Side-chain swaps in a minibinder against an SCF ubiquitin ligase subunit

The target is a subunit of the SCF E3 ubiquitin ligase complex from Sordariomyceta.

Target sequence: MSEGSTTNIVLVSNDGASITVDRAVAERSMLIKNMLEDLGDGVLSTPVPIPNVNEAVLRKVIEWAEHHKHDPVPATDDDSDSRKKTTDIEEWDQKFMQVDQEMLFEIILAANYLDIKALLDVGCKTVANMIKGKVSGGDPKNLQHHQ

Starting minibinder: MSKKEKIKAVIEKLKKLFELVEKNDNPEELKESPDFEDALDDLQEILQRTFGIDEKFVKQFFKLMKFAKDPKEFIKVLLDAFYEYFEEFIEEEQ

The predicted pose of the binder on its target:
């Protein structure tokens, strides 16, 4: 029964790209994890369509999931508040979120659809920080942007 | 308008959105309701007029609200972030 431990899943973006990932990466999505639990391992032989997510966005989501595939899935939401601030984003995630605004919002939408709570949290914190920057007047060169 | 007032205004609009999502068990009906549209318009106005956030950002933000499978979690994370942000301003002013 060696098939289940290294089984790959083929994801298909809404624009038709096929991307092969290992099962642990795919199961960062609770949508996919629940589908596998409901349908059993036999579903892995068929590509899994991901509607509403194009190839570029899906590759970004997979990049995040590859980096975080060793993270525990448990509810860190009920942990102590002393170290977890809403604005705290680890350095790797900060760099990952250095994308243009359109991509940022597409990643957040994909995380919501795929039910990837940790990615959704990082994305939402990034948006909150961007709005916070506007309130703080963190870009004094804003007037030059009018051109 | 002070920074404290601007943050408080965003929190109030997000709270309204969160309450509407909590009350409505049918997301498709919610997204078409006048109350939901009014709450989104109010948030758009605050983001654009008060913070100077550009129209492209606001359009993408509304895309999230209209197309998200479950906008409740998104709104909650943002609301919590702005509460923490607001508390920092209160402590700094004291």
């Amino acid at each position: 029964m060696s098939e289940g431990s290294t089984t790959n899943i083929v994801l298909v973006s809404n624009d038709g790209a096929s991307i092969t990932v290992d099962r642990a990466v795919a199961e960062r999505s609770m949508l996919i994890k629940n589908m596998l639990e409901d349908l059993g391992d036999g579903v892995l032989s068929t590509p899994v369509p991901i509607p509403n997510v194009n190839e570029a966005v899906l590759r970004k989501v997979i990049e995040w999931a590859e980096h975080h595939k060793h993270d525990p899935v448990p509810a860190t939401d009920d942990d102590s508040d002393s170290r977890k601030k809403t604005t705290d984003i680890e350095e790797w995630d900060q760099k990952f979120m250095q994308v243009d605004q359109e991509m940022l919002f597409e990643i957040i939408l994909a995380a919501n659809y795929l039910d990837i709570k940790a990615l959704l949290d990082v994305g939402c914190k990034t948006v909150a920080n961007m709005i916070k920057g506007k309130v703080s007047g963190g870009d004094p060169k804003n007037l030059q942007h009018h051109q | 308008m002070s920074k404290k007032e601007k943050i408080k205004a965003v929190i109030e609009k997000l709270k309204k959105l969160f309450e509407l999502v909590e009350k409505n068990d049918n997301p498709e009906e919610l997204k078409e309701s006048p109350d939901f549209e009014d709450a989104l318009d109010d948030l758009q106005e605050i983001l654009q007029r008060t913070f100077g956030i550009d129209e492209k950002f606001v359009k993408q933000f509304f895309k999230l609200m209209k197309f998200a499978k479950d906008p409740k979690e998104f709104i909650k994370v943002l609301l919590d972030a702005f509460y923490e942000y607001f508390e920092e301003f209160i402590e700094e002013e004291q």

All structures and outcomes here are computational, coming from prediction rather than from an assay.

Trial 1. The binder receives Phe57Gly and Tyr85Trp. Of this variant and the starting design, the better predicted binder is the start, which remains the running best. Phe57 ordinarily rests on target Gln101, Phe105, Met130 and Ile131, while Tyr85 hydrogen-bonds to target Ser136. The variant cannot be placed reliably, and either the missing ring or the missing hydroxyl could be responsible.

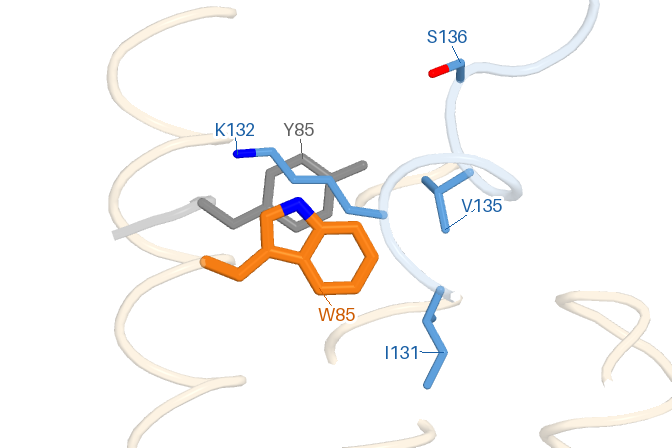
Tyr85Trp, with the old side chain gray, the new one orange, and target Ile131, Lys132, Val135 and Ser136 blue. The close-ups each come from a single predicted structure, whose polar contacts are dashed; the discussion ignores those that don't recur across predictions.

Trial 2. The swaps Leu64Tyr, Phe82Tyr and Glu84Ser are classed together as reducing predicted affinity. Leu64 and Phe82 normally meet nonpolar target residues, including Ile108 and Ile131 respectively, and Glu84 hydrogen-bonds to the backbone of target Thr86. No dependable complex emerges. Buried hydroxyls or a lost hydrogen bond are possible causes.

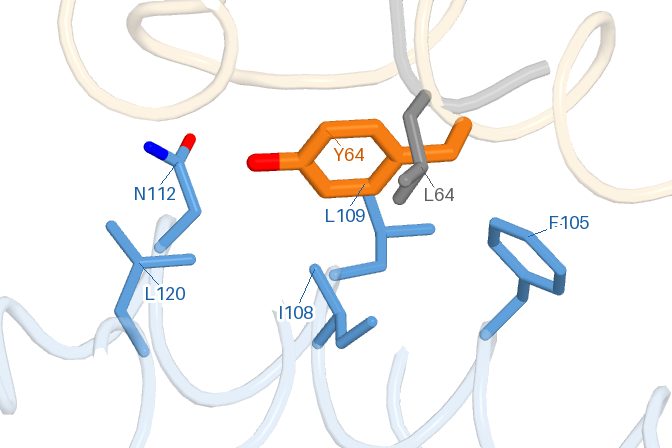
Leu64Tyr beside target Phe105, Ile108 and Leu109.

Trial 3. Checked in silico, Ala68Tyr with Glu84Tyr looks like a large downgrade. The binder's loop residue Ala68 only grazes target Leu109 and Asn112, and Glu84 lies along target Lys85 and Thr86. Either site may lack room for a ring, but the variant's placement is too uncertain to tell.

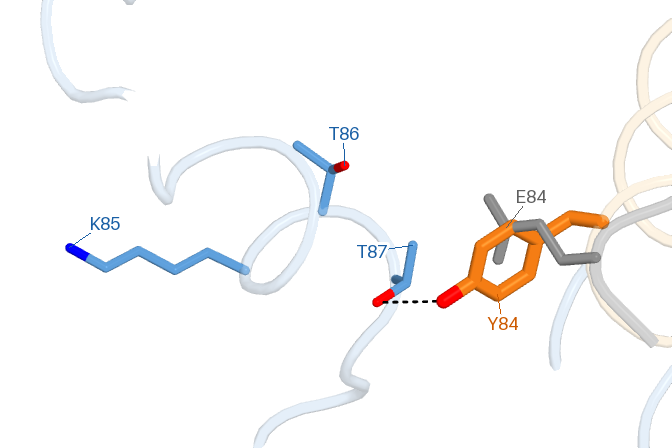
Glu84Tyr beside target Lys85, Thr86 and Thr87.

Trial 4. For Leu64Arg, the predicted outcome is a large loss of affinity. From binder helix 4, the leucine nestles against target Phe105, Ile108 and Leu109. Arginine yields no convincing complex, probably because this hydrophobic patch cannot accommodate a charge.

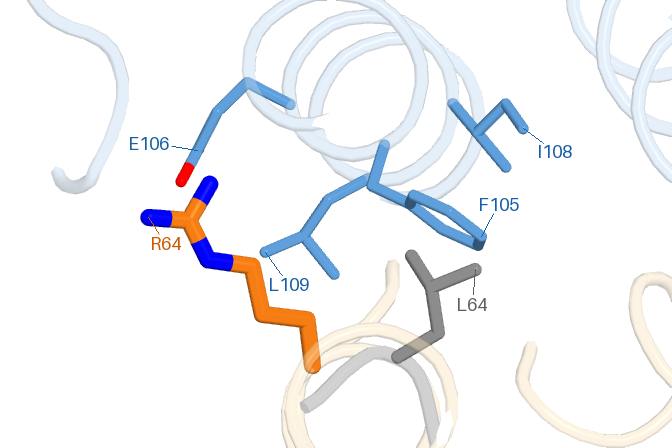
Leu64Arg, overlaid on the earlier pose, with target Phe105, Ile108 and Leu109.

Trial 5. Between the Phe57Tyr variant and the running best, the running best is expected to bind better. The swap adds just a hydroxyl to a helix 4 ring bordered by target Phe105, Met130 and Ile131, yet the binding geometry becomes uncertain. These neighbors seem to prefer a wholly nonpolar ring.

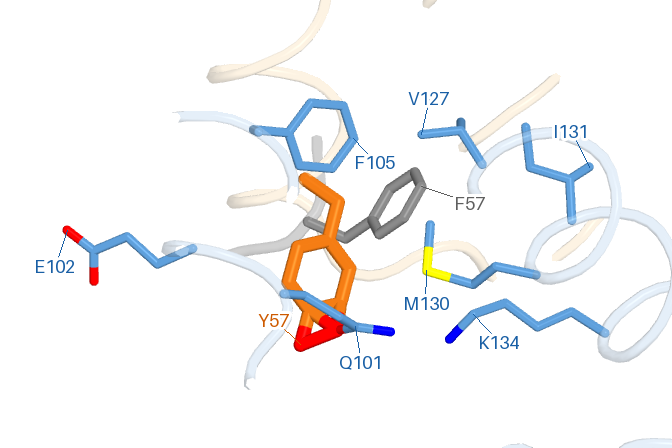
Phe57Tyr among target Gln101, Phe105, Met130 and Ile131.

Trial 6. Prediction classes Gln60Val as strongly affinity-reducing. The glutamine lies against target Glu102 and Phe105, whereas the variant finds no clear placement. Short, branched valine may reach these residues poorly or weaken binder helix 4.

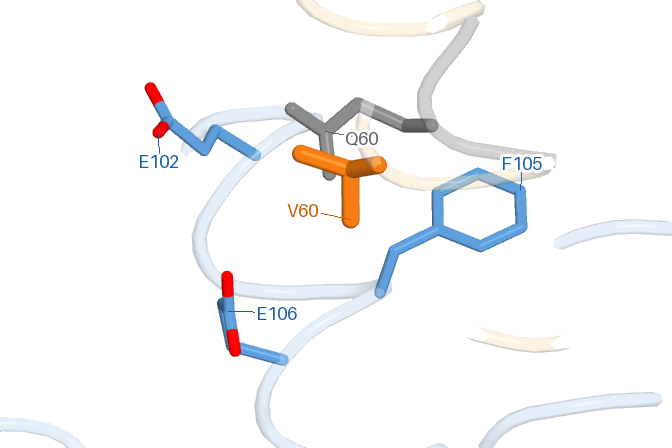
Gln60Val near target Glu102, Phe105 and Glu106.

Trial 7. Modelled together, Glu73Pro and Val77Glu look like an upgrade, and both enter the running best. In binder helix 5, Glu73 only brushes target Lys117 and Leu120, whereas proline settles against that leucine. Glu77 keeps valine's contact with target Cys124 and adds target Lys125, whose positive charge may offset repulsion from nearby target Asp121. Neither swap can be credited alone.

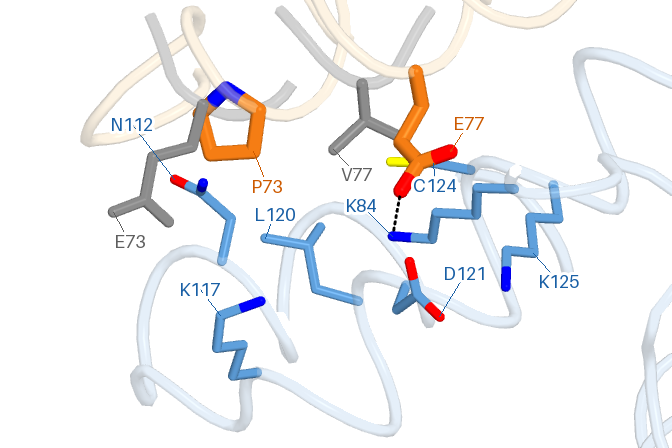
Glu73Pro and Val77Glu with target Leu120, Asp121, Cys124 and Lys125.

Trial 8. For Ile53Met, Gln60Glu and Phe74Met, the predicted outcome is a gain of affinity, and all three are kept. In a binder loop, Met53 reaches target Ile131 as well as Lys134. Met74 trades target Ile108 for Asn112 while retaining Leu120 and Cys124. Glu60 gives up a hydrogen bond to target Gln101 and approaches the like-charged target Glu102. The flexible methionines may outweigh that apparent cost, but the effects are not separated.

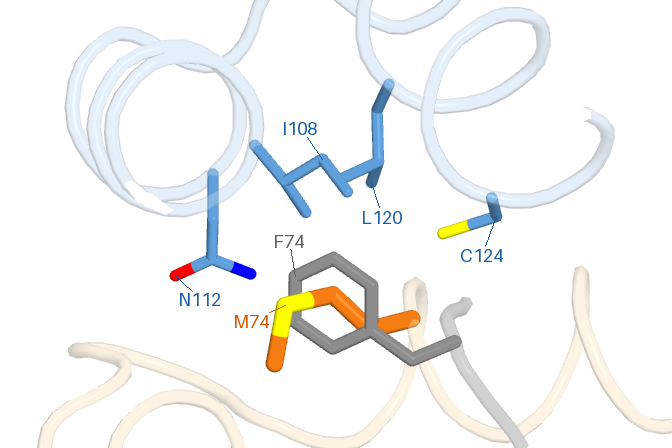
Phe74Met with target Ile108, Asn112, Leu120 and Cys124.

Trial 9. Of the running best and a variant carrying Gly52Ala, Met53Gln and Leu78Arg, the former is by far the better predicted binder. Met53 had covered target Ile131 and Lys134, and Leu78 target Cys124. The variant has no trustworthy pose. Polar replacements may spoil this packing, or the loop may need glycine's flexibility.

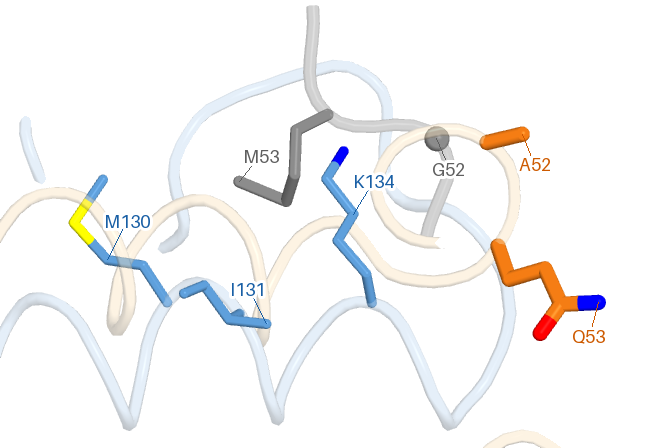
Gly52Ala and Met53Gln, overlaid on the earlier pose, with target Met130, Ile131 and Lys134.

Trial 10. Leu47Ser, in binder helix 3, is classed as sharply reducing computed affinity. Leucine touches target Ile131, while serine makes no lasting contact, and the salt bridge from binder Lys63 to target Glu106 also disappears. The leucine probably supports the hydrophobic cluster around target Ile131.

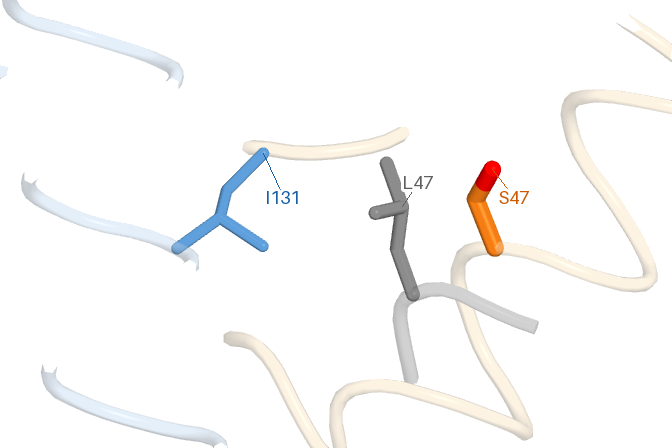
Leu47Ser beside target Ile131.

Trial 11. In silico, the combination of Asp54Glu, Phe57Met and Phe89Trp looks like a major downgrade. Met57 loses the ring's contact with target Ile131, Glu54 merely skims target Gln101, and position 89 stays off the interface. Binder Lys69 also loses its backbone hydrogen bond to target Asn112. Removing the ring is a plausible cause, though it is not isolated.

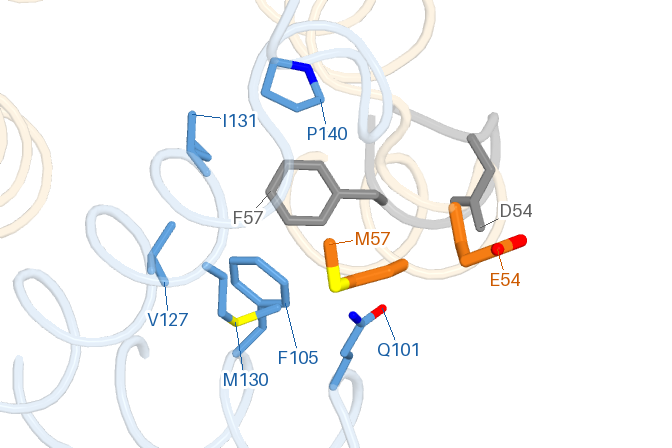
Phe57Met and Asp54Glu with target Gln101, Phe105, Met130 and Ile131.

Trial 12. For Ala81Ile, the prediction is a gain of affinity, and the swap joins the running best. From binder helix 5, alanine scarcely reaches target Ala128, whereas isoleucine fits against target Cys124, Lys125 and Ala128. The larger nonpolar side chain appears to fill unused space.

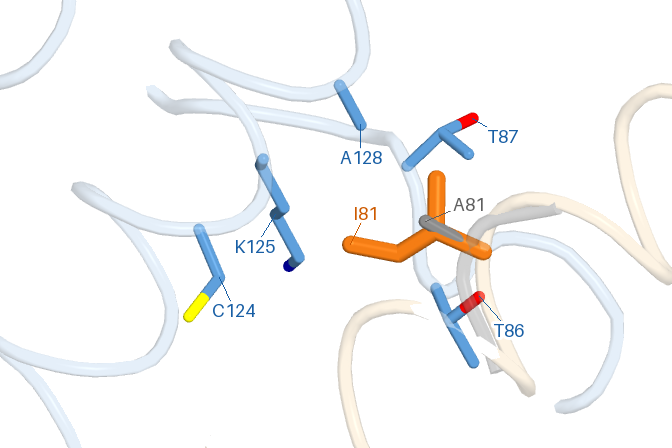
Ala81Ile with target Cys124, Lys125 and Ala128.

Trial 13. Between the Met53Pro variant and the running best, the predictions strongly favor the running best. Methionine leans on target Lys134, but proline holds no stable contact, and binder Phe51 loses target Val135. Proline's rigid backbone may distort the loop.

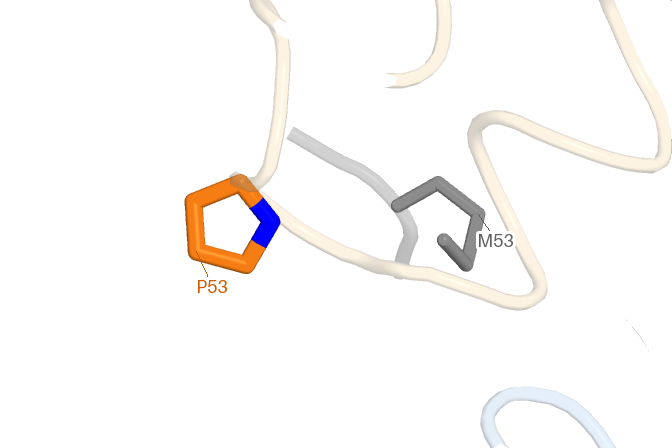
Met53Pro, with the old binder overlaid on the new pose and no target residue near enough to draw.

Trial 14. The pair Glu12Asp and Pro73Ile is classed as greatly reducing predicted affinity. Position 12 stays clear of the target. Ile73 keeps target Leu120 and adds Cys124, but the binder shifts, and its Lys3 and Lys6 leave target Val135. Extra local packing may come at the expense of overall fit.

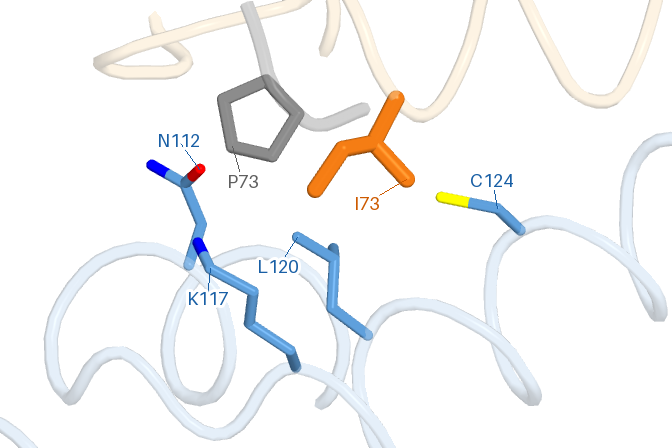
Pro73Ile with target Asn112, Lys117, Leu120 and Cys124.

Trial 15. Checked computationally, Glu22His, Phe36Tyr and Phe61Val look like a steep downgrade. Only position 61, in binder helix 4, touches the target. Phenylalanine spans target Phe105 and Val127, while valine reaches only the former. The binder moves, and its Leu47 loses target Ile131, suggesting that the ring helps seat it.

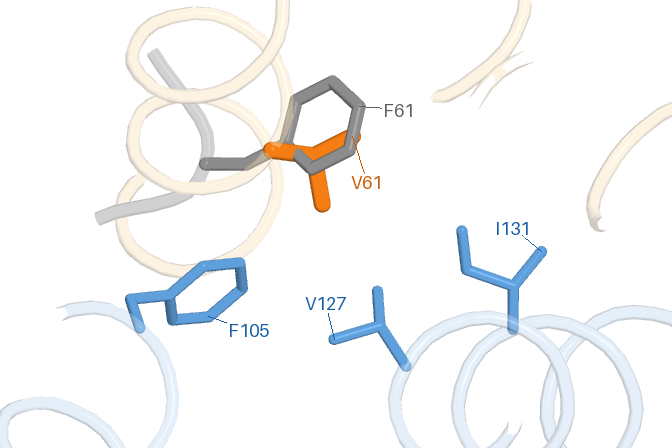
Phe61Val with target Phe105, Val127 and Ile131.

Trial 16. For Phe57His with Glu77Asn, the expected outcome is a large loss of affinity. Asn77 replaces a like-charge pairing with a hydrogen bond to target Asp121, but leaves target Cys124. His57 retains only target Gln101, losing Phe105, Met130 and Ile131. The lost nonpolar packing probably outweighs the new bond.

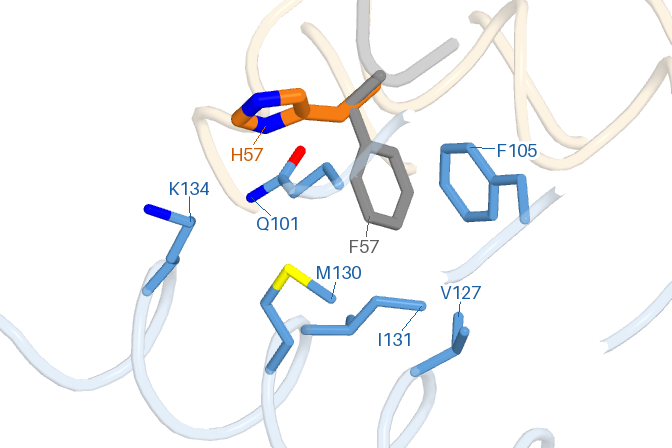
Phe57His among target Gln101, Phe105, Met130 and Ile131.

Trial 17. Of the running best and a variant with Leu43Phe, Asp70Ile and Ile75Leu, the running best is predicted to bind far better. Loop position 70 exchanges a backbone hydrogen bond to target Asn112 for contact with target Cys124, and the binder repositions. Positions 43 and 75 make no sustained target contact, though they could alter the binder's own packing.

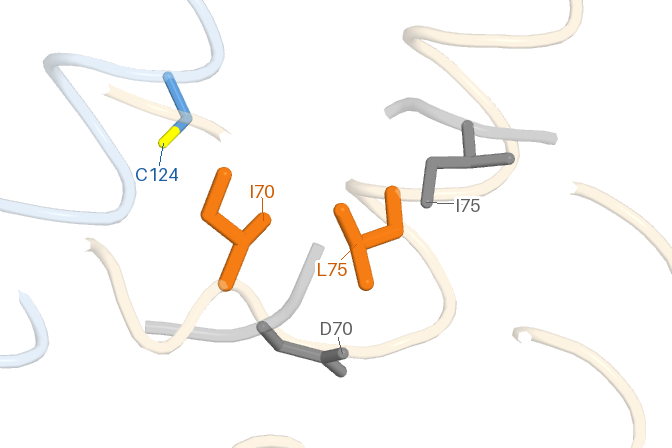
Asp70Ile and Ile75Leu with target Cys124, the old binder overlaid on the new pose.

Trial 18. Met1Pro with Phe61Val is classed by prediction as strongly affinity-reducing. Position 1 lies off the interface. Position 61 loses target Val127 and the binder shifts, as in trial 15. The same result with different accompanying swaps points toward the missing ring.

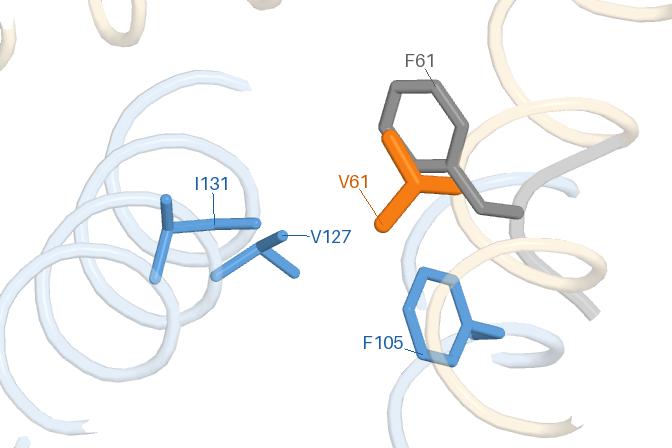
Phe61Val beside target Phe105, Val127 and Ile131.

The best design overall comes from trial 12 and is predicted to bind far better than the start. It carries Ile53Met, Gln60Glu, Glu73Pro, Phe74Met, Val77Glu and Ala81Ile.

Final sequence: MSKKEKIKAVIEKLKKLFELVEKNDNPEELKESPDFEDALDDLQEILQRTFGMDEKFVKEFFKLMKFAKDPKPMIKELLDIFYEYFEEFIEEEQ

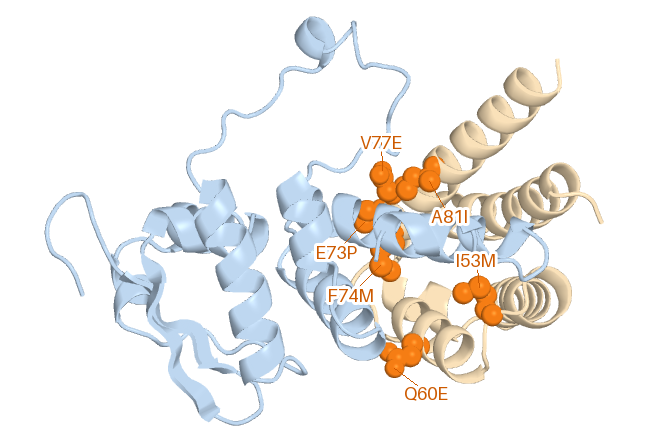
The final complex, with the target pale blue, the binder pale orange and side chains that differ from the start as orange spheres.

Against this target, the predictions favor a broad hydrophobic face. Binder Phe57, Phe61 and Leu64 surround target Phe105, while binder Leu47, Phe51, Phe57 and Phe82 gather around target Ile131. Phenylalanine is preferred at 57 and 61, and leucine at 47 and 64. Along target Leu120 to Ala128, the favored set is compact Pro73, flexible Met74, long-reaching Glu77, and nonpolar Leu78 and Ile81, although only Ile81 shows its benefit in isolation.

The favored design also keeps its polar links: salt bridges from binder Lys63 and Glu88 to target Glu106 and Lys132, backbone hydrogen bonds from binder Lys69 and Asp70 to target Asn112, and hydrogen bonds from binder Glu84 and Tyr85 to target Thr86 and Asn129. The predictions disfavor shrinking the central hydrophobic residues or making them polar, proline at 53, valine at 60, and swaps that gain a local contact while displacing the rest of the binder.